Reading substitutions in a minibinder against a halobacterial DUF952 protein

The starting design is a helical minibinder of 88 residues, modelled against a DUF952 domain-containing protein from Halobacteria. All structures and changes in binding described here come from computation, not experiment.

Target sequence: MAYIAHILAPADWETFEQTEEYRPASLDEQGFVHCSKLGQIVVVADVAHAHRDEWVLLLLDESRLEAPVRYETNEDGGSSFPHVYGPLTLDAVVDSFDFERDQTGFRLPEGLLNYESVR

Starting binder: GKKEEIIKEIIEKLAKYLSEEEKEIIEDLGKENPGKKSEKDVEFLKKLAEKFTSEKEPKKLFNIFLNFLAFGDEDFIEIILSYLKKLQ

Predicted starting complex, target first:
């Protein structure tokens, strides 16, 4: 069982919970949803999410996603990142966490430590 | 491997915040597959997170290190090395 993560605005999570489907702008613009491996969360947040202090972190079960997932390398690094080529669906969400930045940066949610990483 | 080497380097940077017992446990965790953590390992990581949250500096390194220790793998090594250079 492989878990991946996605970071989104709280208002977008509220909408996702209601509609059971999440289609961010990246899906229309790039063809996929940006996700991360569990070991990439804090660095991704520092790079891409530091413009706001309040986010939601979603833990996704990759096997529950109907859309293809591809692990692709970005220009900025040698690491591969999971890209989901389709909308996220609510049944793939295993857990959600408040994910906040303070003066010291983003901290990994403690509840996430209970999950195993296979990748 | 490279993961073990990075963990040793981080322990050196964080030496004043860590007991000798904590350093040994961290080194042992660096040798294991991070995908299968025992209940004792999870409890240790949670206590370490609490300890780091109470410290004044350097908190970005604490957060990055915990994430890497709990879930990191070989293909994330280059990103961690880049971050360690920025914190110098």
């Amino acid at each position: 069982m492989a878990y991946i993560a996605h970071i989104l605005a709280p208002a977008d999570w509220e909408t996702f919970e209601q509609t059971e489907e999440y289609r961010p702008a990246s899906l229309d613009e790039q063809g996929f949803v940006h996700c991360s491996k569990l070991g990439q969360i804090v660095v991704v947040a520092d790079v891409a999410h530091a413009h706001r202090d309040e986010w939601v972190l979603l833990l996704l079960d990759e096997s529950r996603l109907e859309a293809p997932v591809r692990y692709e390398t970005n220009e900025d690094g040698g690491s591969s990142f999971p890209h989901v080529y389709g909308p996220l669906t609510l049944d793939a969400v295993v857990d959600s966490f408040d994910f906040e930045r303070d003066q010291t940066g983003f901290r990994l949610p403690e509840g996430l430590l209970n999950y195993e990483s296979v990748r | 491997g490279k993961k073990e080497e990075i963990i040793k380097e981080i322990i050196e940077k964080l030496a004043k915040y860590l007991s000798e017992e904590e350093k040994e446990i961290i080194e042992d965790l660096g040798k294991e597959n991070p995908g299968k953590k025992s209940e004792k390992d999870v409890e240790f990581l949670k206590k370490l997170a609490e300890k780091f949250t109470s410290e004044k500096e350097p908190k970005k390194l604490f957060n990055i290190f915990l994430n890497f220790l709990a879930f990191g793998d070989e293909d994330f090594i280059e990103i961690i090395l880049s971050y360690l250079k920025k914190l110098q």

The binder meets the target with helices 3, 4 and 5 and nearby loops. On helix 4, N67 hydrogen-bonds to the backbone of target L38, I41 and V42, while F71 lies against target L38, L108, L112, L113 and S117. Helix 3 passes target L113 and N114, helix 5 covers target V43, and binder D73 and D75 form salt bridges with target K37. Each step alters the baseline, meaning the best design so far, and substitutions always refer to binder residues.

Step 1. What does K46->R + D75->N + F76->L + Y83->D do to the starting design? Result: the modelled interaction gets weaker, and the baseline stays. On helix 3, R46 gains a salt bridge to target E110 but gives up the lysine's contacts with target L113 and N114. On helix 5, neutral N75 loses the salt bridge to target K37, and neither L76 nor D83 covers target V43 as the aromatic rings did. The lost packing and charge pairing probably outweigh the new bridge, though no single substitution can be blamed.

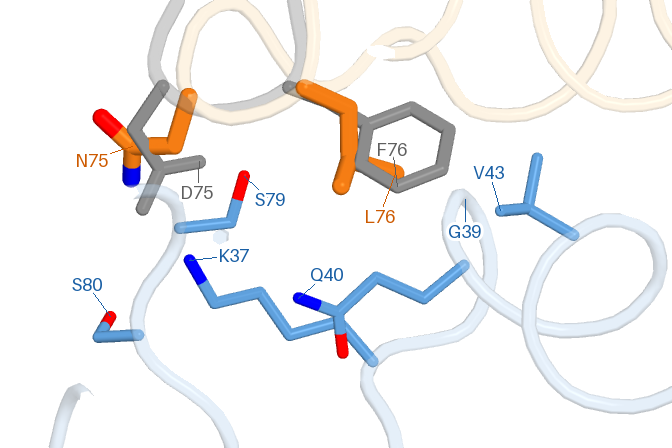
F76->L and D75->N near target K37, G39, Q40, V43, S79 and S80, with old side chains in gray, new ones in orange and target residues in blue. In every panel, a dashed line is a polar contact in that particular model; the text counts only contacts that most of the models share.

Step 2. How does G35->L + T53->K + K60->M + D73->N fare? Result: it ranks far lower and is dropped. Binder G35, in a loop, shares a backbone hydrogen bond with target S117, which L35 does not keep, perhaps because the loop needs glycine's flexibility. N73 loses the salt bridge to target K37. K53 and M60 only graze the target, like the residues they replace, so the lost polar contacts are the likelier explanation.

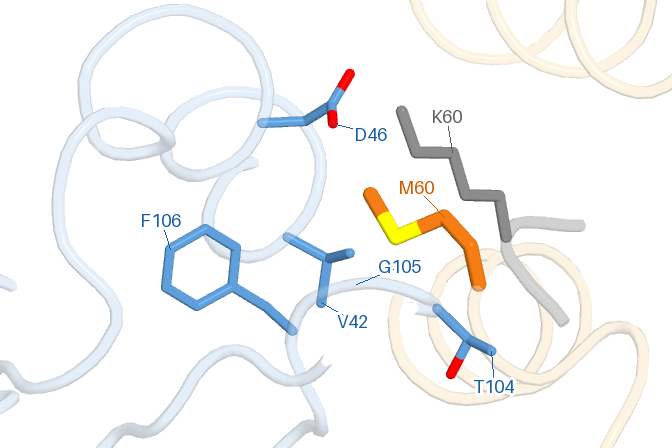
K60->M with target V42, D46, T104, G105 and F106.

Step 3. What follows from N63->Q + F71->Y, both on helix 4? Result: predicted affinity increases, and this becomes the baseline. The longer Q63 stays against target F106 and R107, but its hydrogen bonding moves from the backbone of target T104 and F106 to that of L108. Y71 keeps a ring against target L38 and L112, giving up some other packing while adding hydrogen bonds to the backbone of target L112 and Y115. Binder K60 also picks up a salt bridge with target D46. Either substitution could be responsible for the gain.

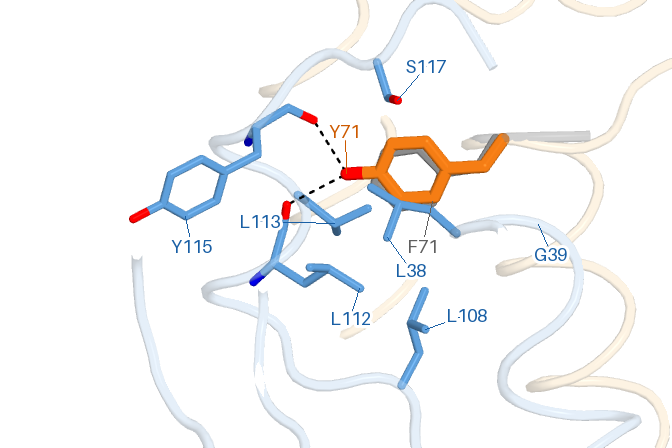
F71->Y among target L38, G39, L108, L112, L113, Y115 and S117.

Step 4. What happens with T53->K + Y71->F? Result: the pair is predicted to be neutral, so the baseline keeps T53 and Y71. F71 gives up the tyrosine's hydrogen bonds and regains packing against target L108 and L113, while K53 only brushes target R107. Either ring seems to suit this leucine-rich patch, although the accompanying lysine could mask a difference.

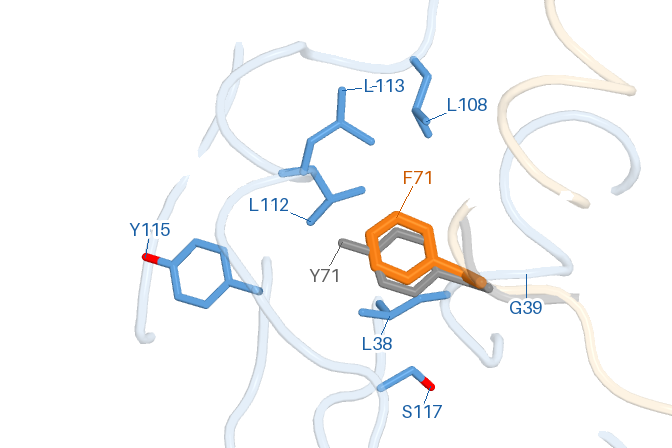
Y71->F among target L38, G39, L108, L112, L113, Y115 and S117.

Step 5. What is the effect of I79->E alone? Result: the design ranks about level with the baseline and is not adopted. On helix 5, binder I79 rests against target S79, and the glutamate adds hydrogen bonds to that serine's side chain and backbone. Elsewhere, binder L45 loses its packing on target L113. Hydrogen bonds at an exposed loop compete with water, which may be why they bring no net gain.

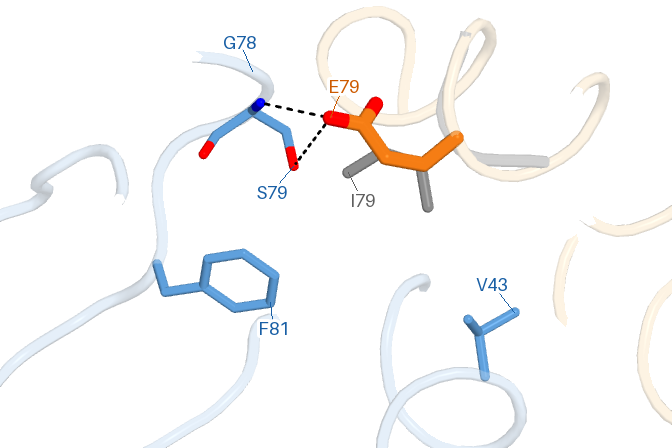
I79->E with target V43, G78, S79 and F81.

Step 6. How does helix 3 respond to V42->T + K46->H? Result: the pair is predicted to impair binding and is set aside. H46 preserves the lysine's contacts with target L113 and N114 and also touches target E110. T42, however, largely loses the valine's packing on target L113. A hydroxyl in place of a methyl may suit that leucine poorly, and histidine's weaker positive character near target E110 could also matter.

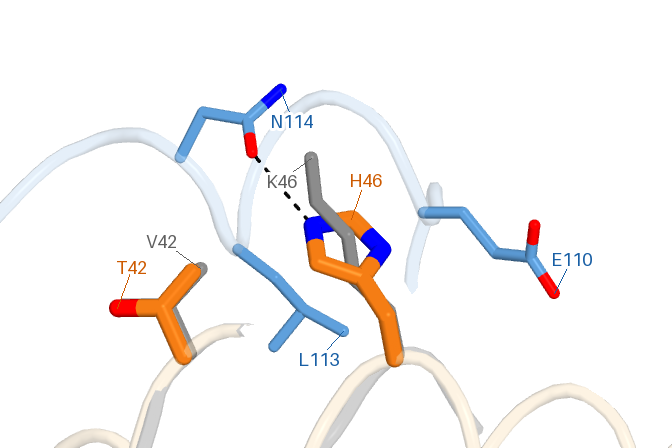
K46->H and V42->T beside target E110, L113 and N114.

Step 7. What does A49->E do on the same helix? Result: predicted affinity decreases sharply, and A49 stays. The alanine has no lasting contact, whereas E49 forms a salt bridge with target R107. But binder L45 leaves target L113, and binder K46 loses its hydrogen bond to target N114. The larger, charged side chain appears to shift how the binder sits, at a cost the bridge does not repay.

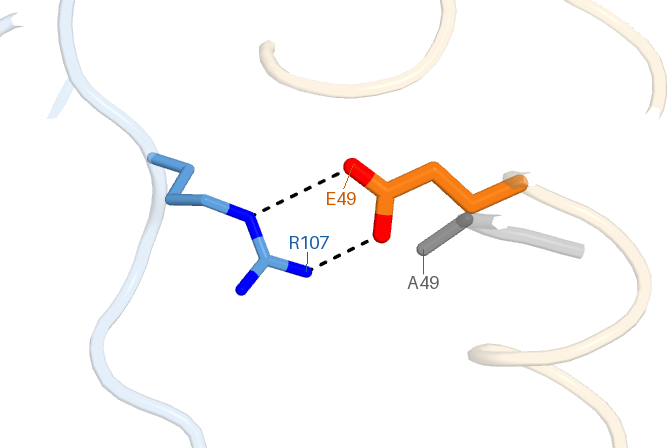
A49->E and target R107, with the old binder laid onto the new pose.

Step 8. What comes of T53->K + P58->A? Result: the variant ranks far lower and is discarded. No reliable binding mode emerges, so there are no new contacts to read. In the baseline, T53 only grazes target R107 and P58 only grazes target T104, which does not explain the loss. Since K53 appears without evident harm in step 4, suspicion falls on removing the proline, whose rigid ring may shape the beginning of helix 4.

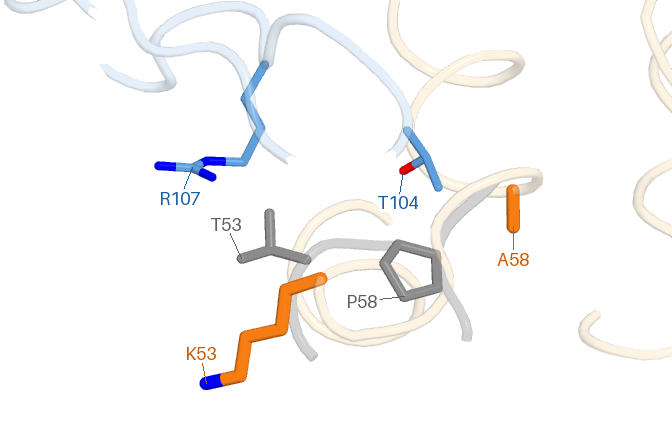
P58->A and T53->K near target T104 and R107, with the variant laid onto the earlier design's pose.

Step 9. How does Y71->A + I79->L compare? Result: it is predicted to be strongly deleterious, and the baseline stands. The model no longer places the binder with confidence. Alanine can neither fill the space beside target L38 and L112 nor make the tyrosine's hydrogen bonds. That looks more disruptive than exchanging isoleucine for leucine beside target S79, though the two are not separated here.

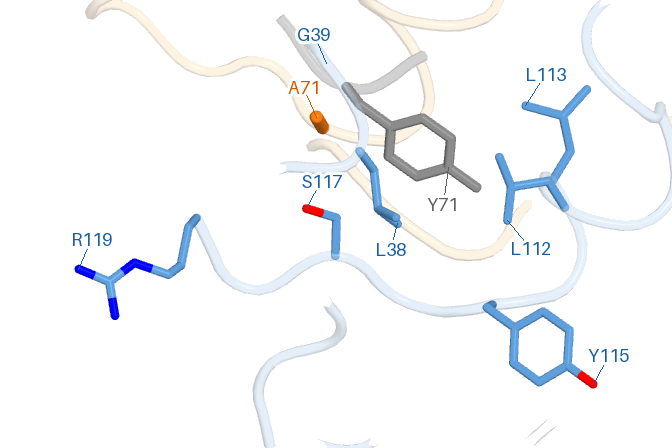
Y71->A with target L38, G39, L112, L113, Y115, S117 and R119.

Step 10. What about N67->Q on its own? Result: the modelled interaction gets much weaker, so N67 is retained. The variant has no dependable pose. In the baseline, N67 hydrogen-bonds to the backbone of target L38, I41 and V42 and nestles against target G39, V42 and L108. Glutamine offers the same amide on a chain one carbon longer, which suggests that exact reach matters when the partners are backbone atoms with little freedom to move.

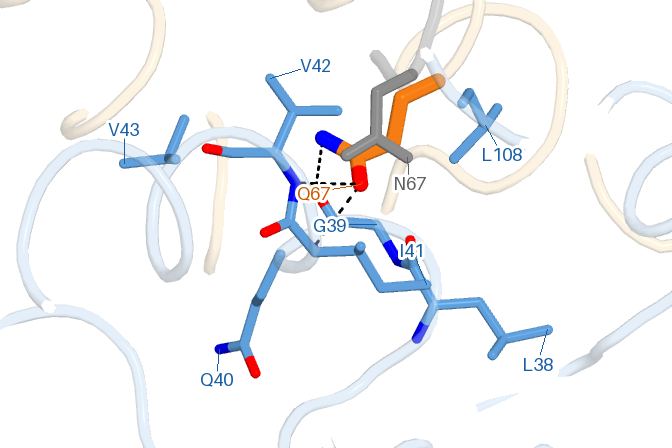
N67->Q with target L38, G39, Q40, I41, V42, V43 and L108.

Step 11. What does V42->M + I79->L bring? Result: the design ranks lower and is not kept. M42 still lies against target L113, and L79 touches target V43 as well as S79, but binder L45 loses target L113. The contacts give no clear reason for the decline, since step 5 loses the same packing without a penalty. Added nonpolar contact does not guarantee a better prediction.

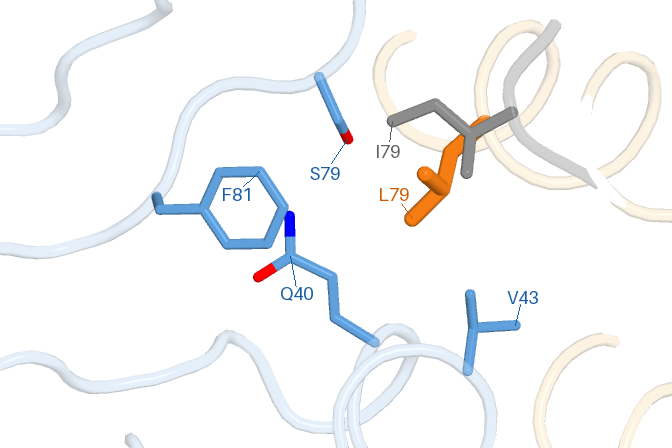
I79->L with target Q40, V43, S79 and F81.

Step 12. How does K16->P + K59->Q + F68->Y + I79->E turn out? Result: the set is predicted to improve binding, and all four substitutions enter the baseline. E79 again hydrogen-bonds to target S79. Binder F76 now reaches that serine and binder Y83 reaches target V47, while the salt bridge from binder K60 to target D46 disappears. P16 and Y68 make no lasting contact, and Q59 only skims target T104. Because I79->E alone is neutral in step 5, the gain probably involves the other substitutions, perhaps through the binder's own structure.

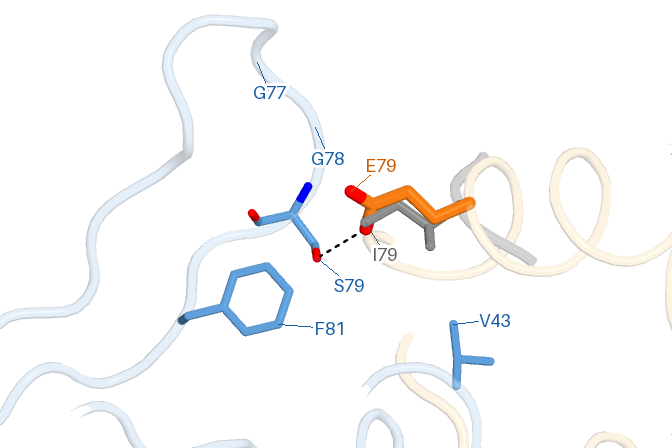
I79->E with target V43, G77, G78, S79 and F81.

Step 13. What is the consequence of Y83->R? Result: predicted affinity decreases, and the tyrosine stays. On helix 5, Y83 spreads across target V43, D46 and V47, whereas R83 retains only V43 and forms no salt bridge with the nearby aspartate. Binder I64 also loses target V43, and binder E79 loses a hydrogen bond to target S79. A broad ring seems to cover this face of the target helix better than a flexible, charged chain.

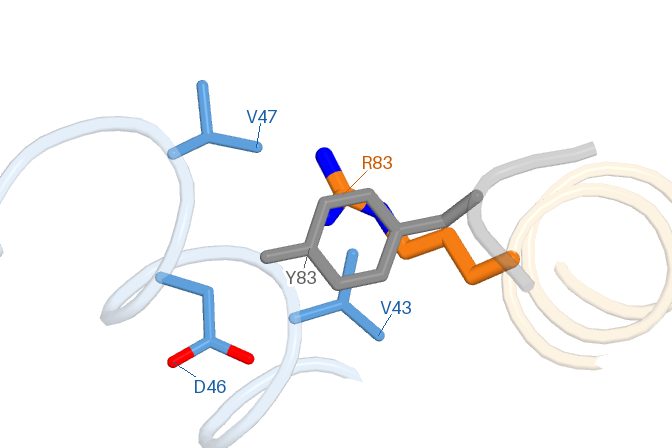
Y83->R beside target V43, D46 and V47.

Step 14. What does the charge reversal E32->K do? Result: the modelled interaction gets stronger, and K32 joins the baseline. Neither residue at this loop position makes a lasting contact with the target, so contacts do not explain the gain. The target is rich in acidic residues, and a more positive binder may be favored at long range, but that is conjecture.

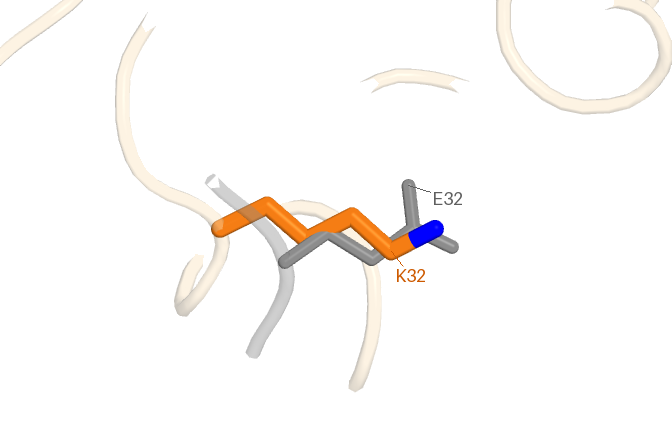
E32->K, with no target residue close enough to be drawn.

Step 15. How does helix 5 take F76->Q + E79->D? Result: the pair is predicted to impair binding severely and is rejected. F76 lies across target Q40, V43 and S79. Q76 keeps Q40 and gains a hydrogen bond to the backbone of target G39, but lets go of V43 and S79. Since D79 still hydrogen-bonds to target S79, the missing ring is the likelier cause, consistent with the decline that accompanies F76->L in step 1.

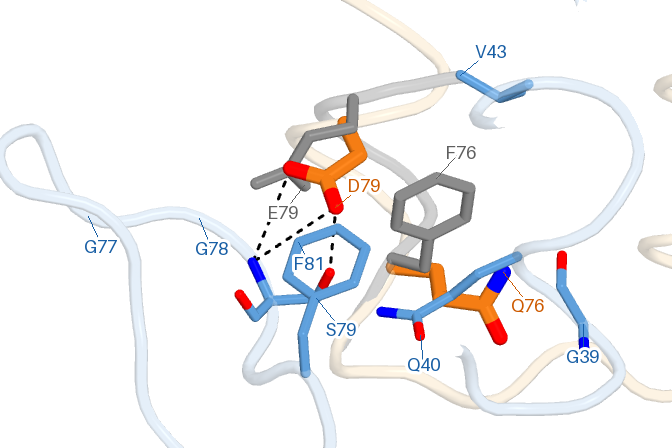
F76->Q and E79->D with target G39, Q40, V43, G77, G78, S79 and F81.

Step 16. What happens with A49->S + P58->I + E79->S + Y83->H? Result: it ranks far below the baseline, which is unchanged. The shorter S79 and H83 both lose touch with the target, removing contacts with target G78, S79, V43, D46 and V47. S49 gains a hydrogen bond involving backbone with target R107, but binder G35 loses its bond to target S117. I58 makes no lasting contact, yet it removes the proline, as in step 8. Several of these changes could contribute.

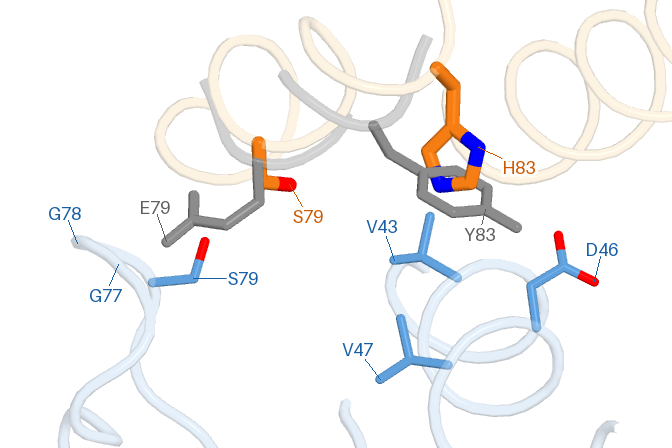
Y83->H and E79->S with target V43, D46, V47, G77, G78 and S79.

Step 17. What is the outcome of V42->I + T53->K? Result: the pair is predicted to be beneficial and becomes the baseline. I42, like the valine before it, only brushes target L113. K53 now forms a salt bridge with target E110 and a backbone hydrogen bond with target R107, and binder K56 settles against target T104. The bridge is a plausible source of the gain, but it is not seen with K53 in steps 2, 4 or 8. Its formation may depend on I42 or on the substitutions adopted in between.

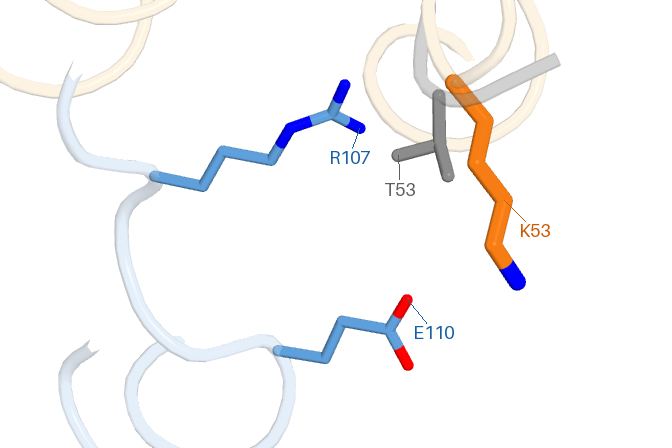
T53->K with target R107 and E110.

The design from step 17 is the best overall. It ranks far above the start and has a confidently predicted interface, carrying K16->P + E32->K + V42->I + T53->K + K59->Q + N63->Q + F68->Y + F71->Y + I79->E.

Final binder: GKKEEIIKEIIEKLAPYLSEEEKEIIEDLGKKNPGKKSEKDIEFLKKLAEKFKSEKEPQKLFQIFLNYLAYGDEDFIEEILSYLKKLQ

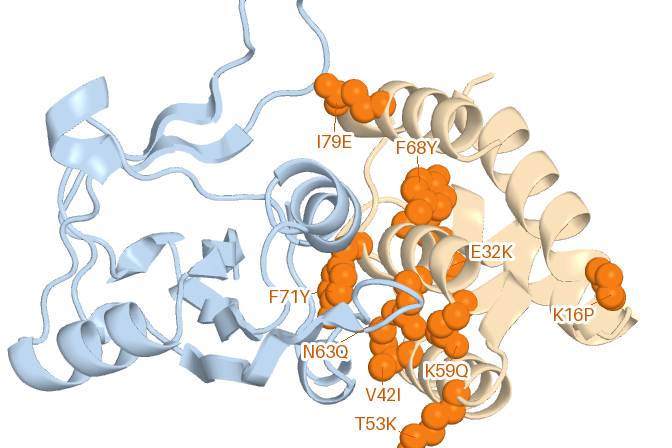
The final complex, with the target in pale blue, the binder in pale orange and side chains that differ from the start as orange spheres.

Against this target, the predictions favor an interface centered on helix 4: asparagine at binder position 67 to meet the backbone of target L38, I41 and V42, and an aromatic ring at 71 among the target leucines. On helix 5 they favor F76 and Y83 covering target V43 and its neighbors, with glutamate at 79 acceptable beside target S79. Less certain, because they change only alongside other substitutions, are the preferences for binder D73 and D75 opposite target K37, G35 beside target S117, Q63 beside target L108, K46 beside target N114, K53 opposite target E110, valine or isoleucine at 42, and proline at 58. Lysine at 32 is favored over glutamate without any direct contact.

The predictions argue against lengthening binder N67, placing glutamate at 49, or replacing the rings at 71, 76 and 83 with smaller or charged side chains. A new salt bridge or hydrogen bond is no assurance of a predicted gain when established contacts are lost along with it.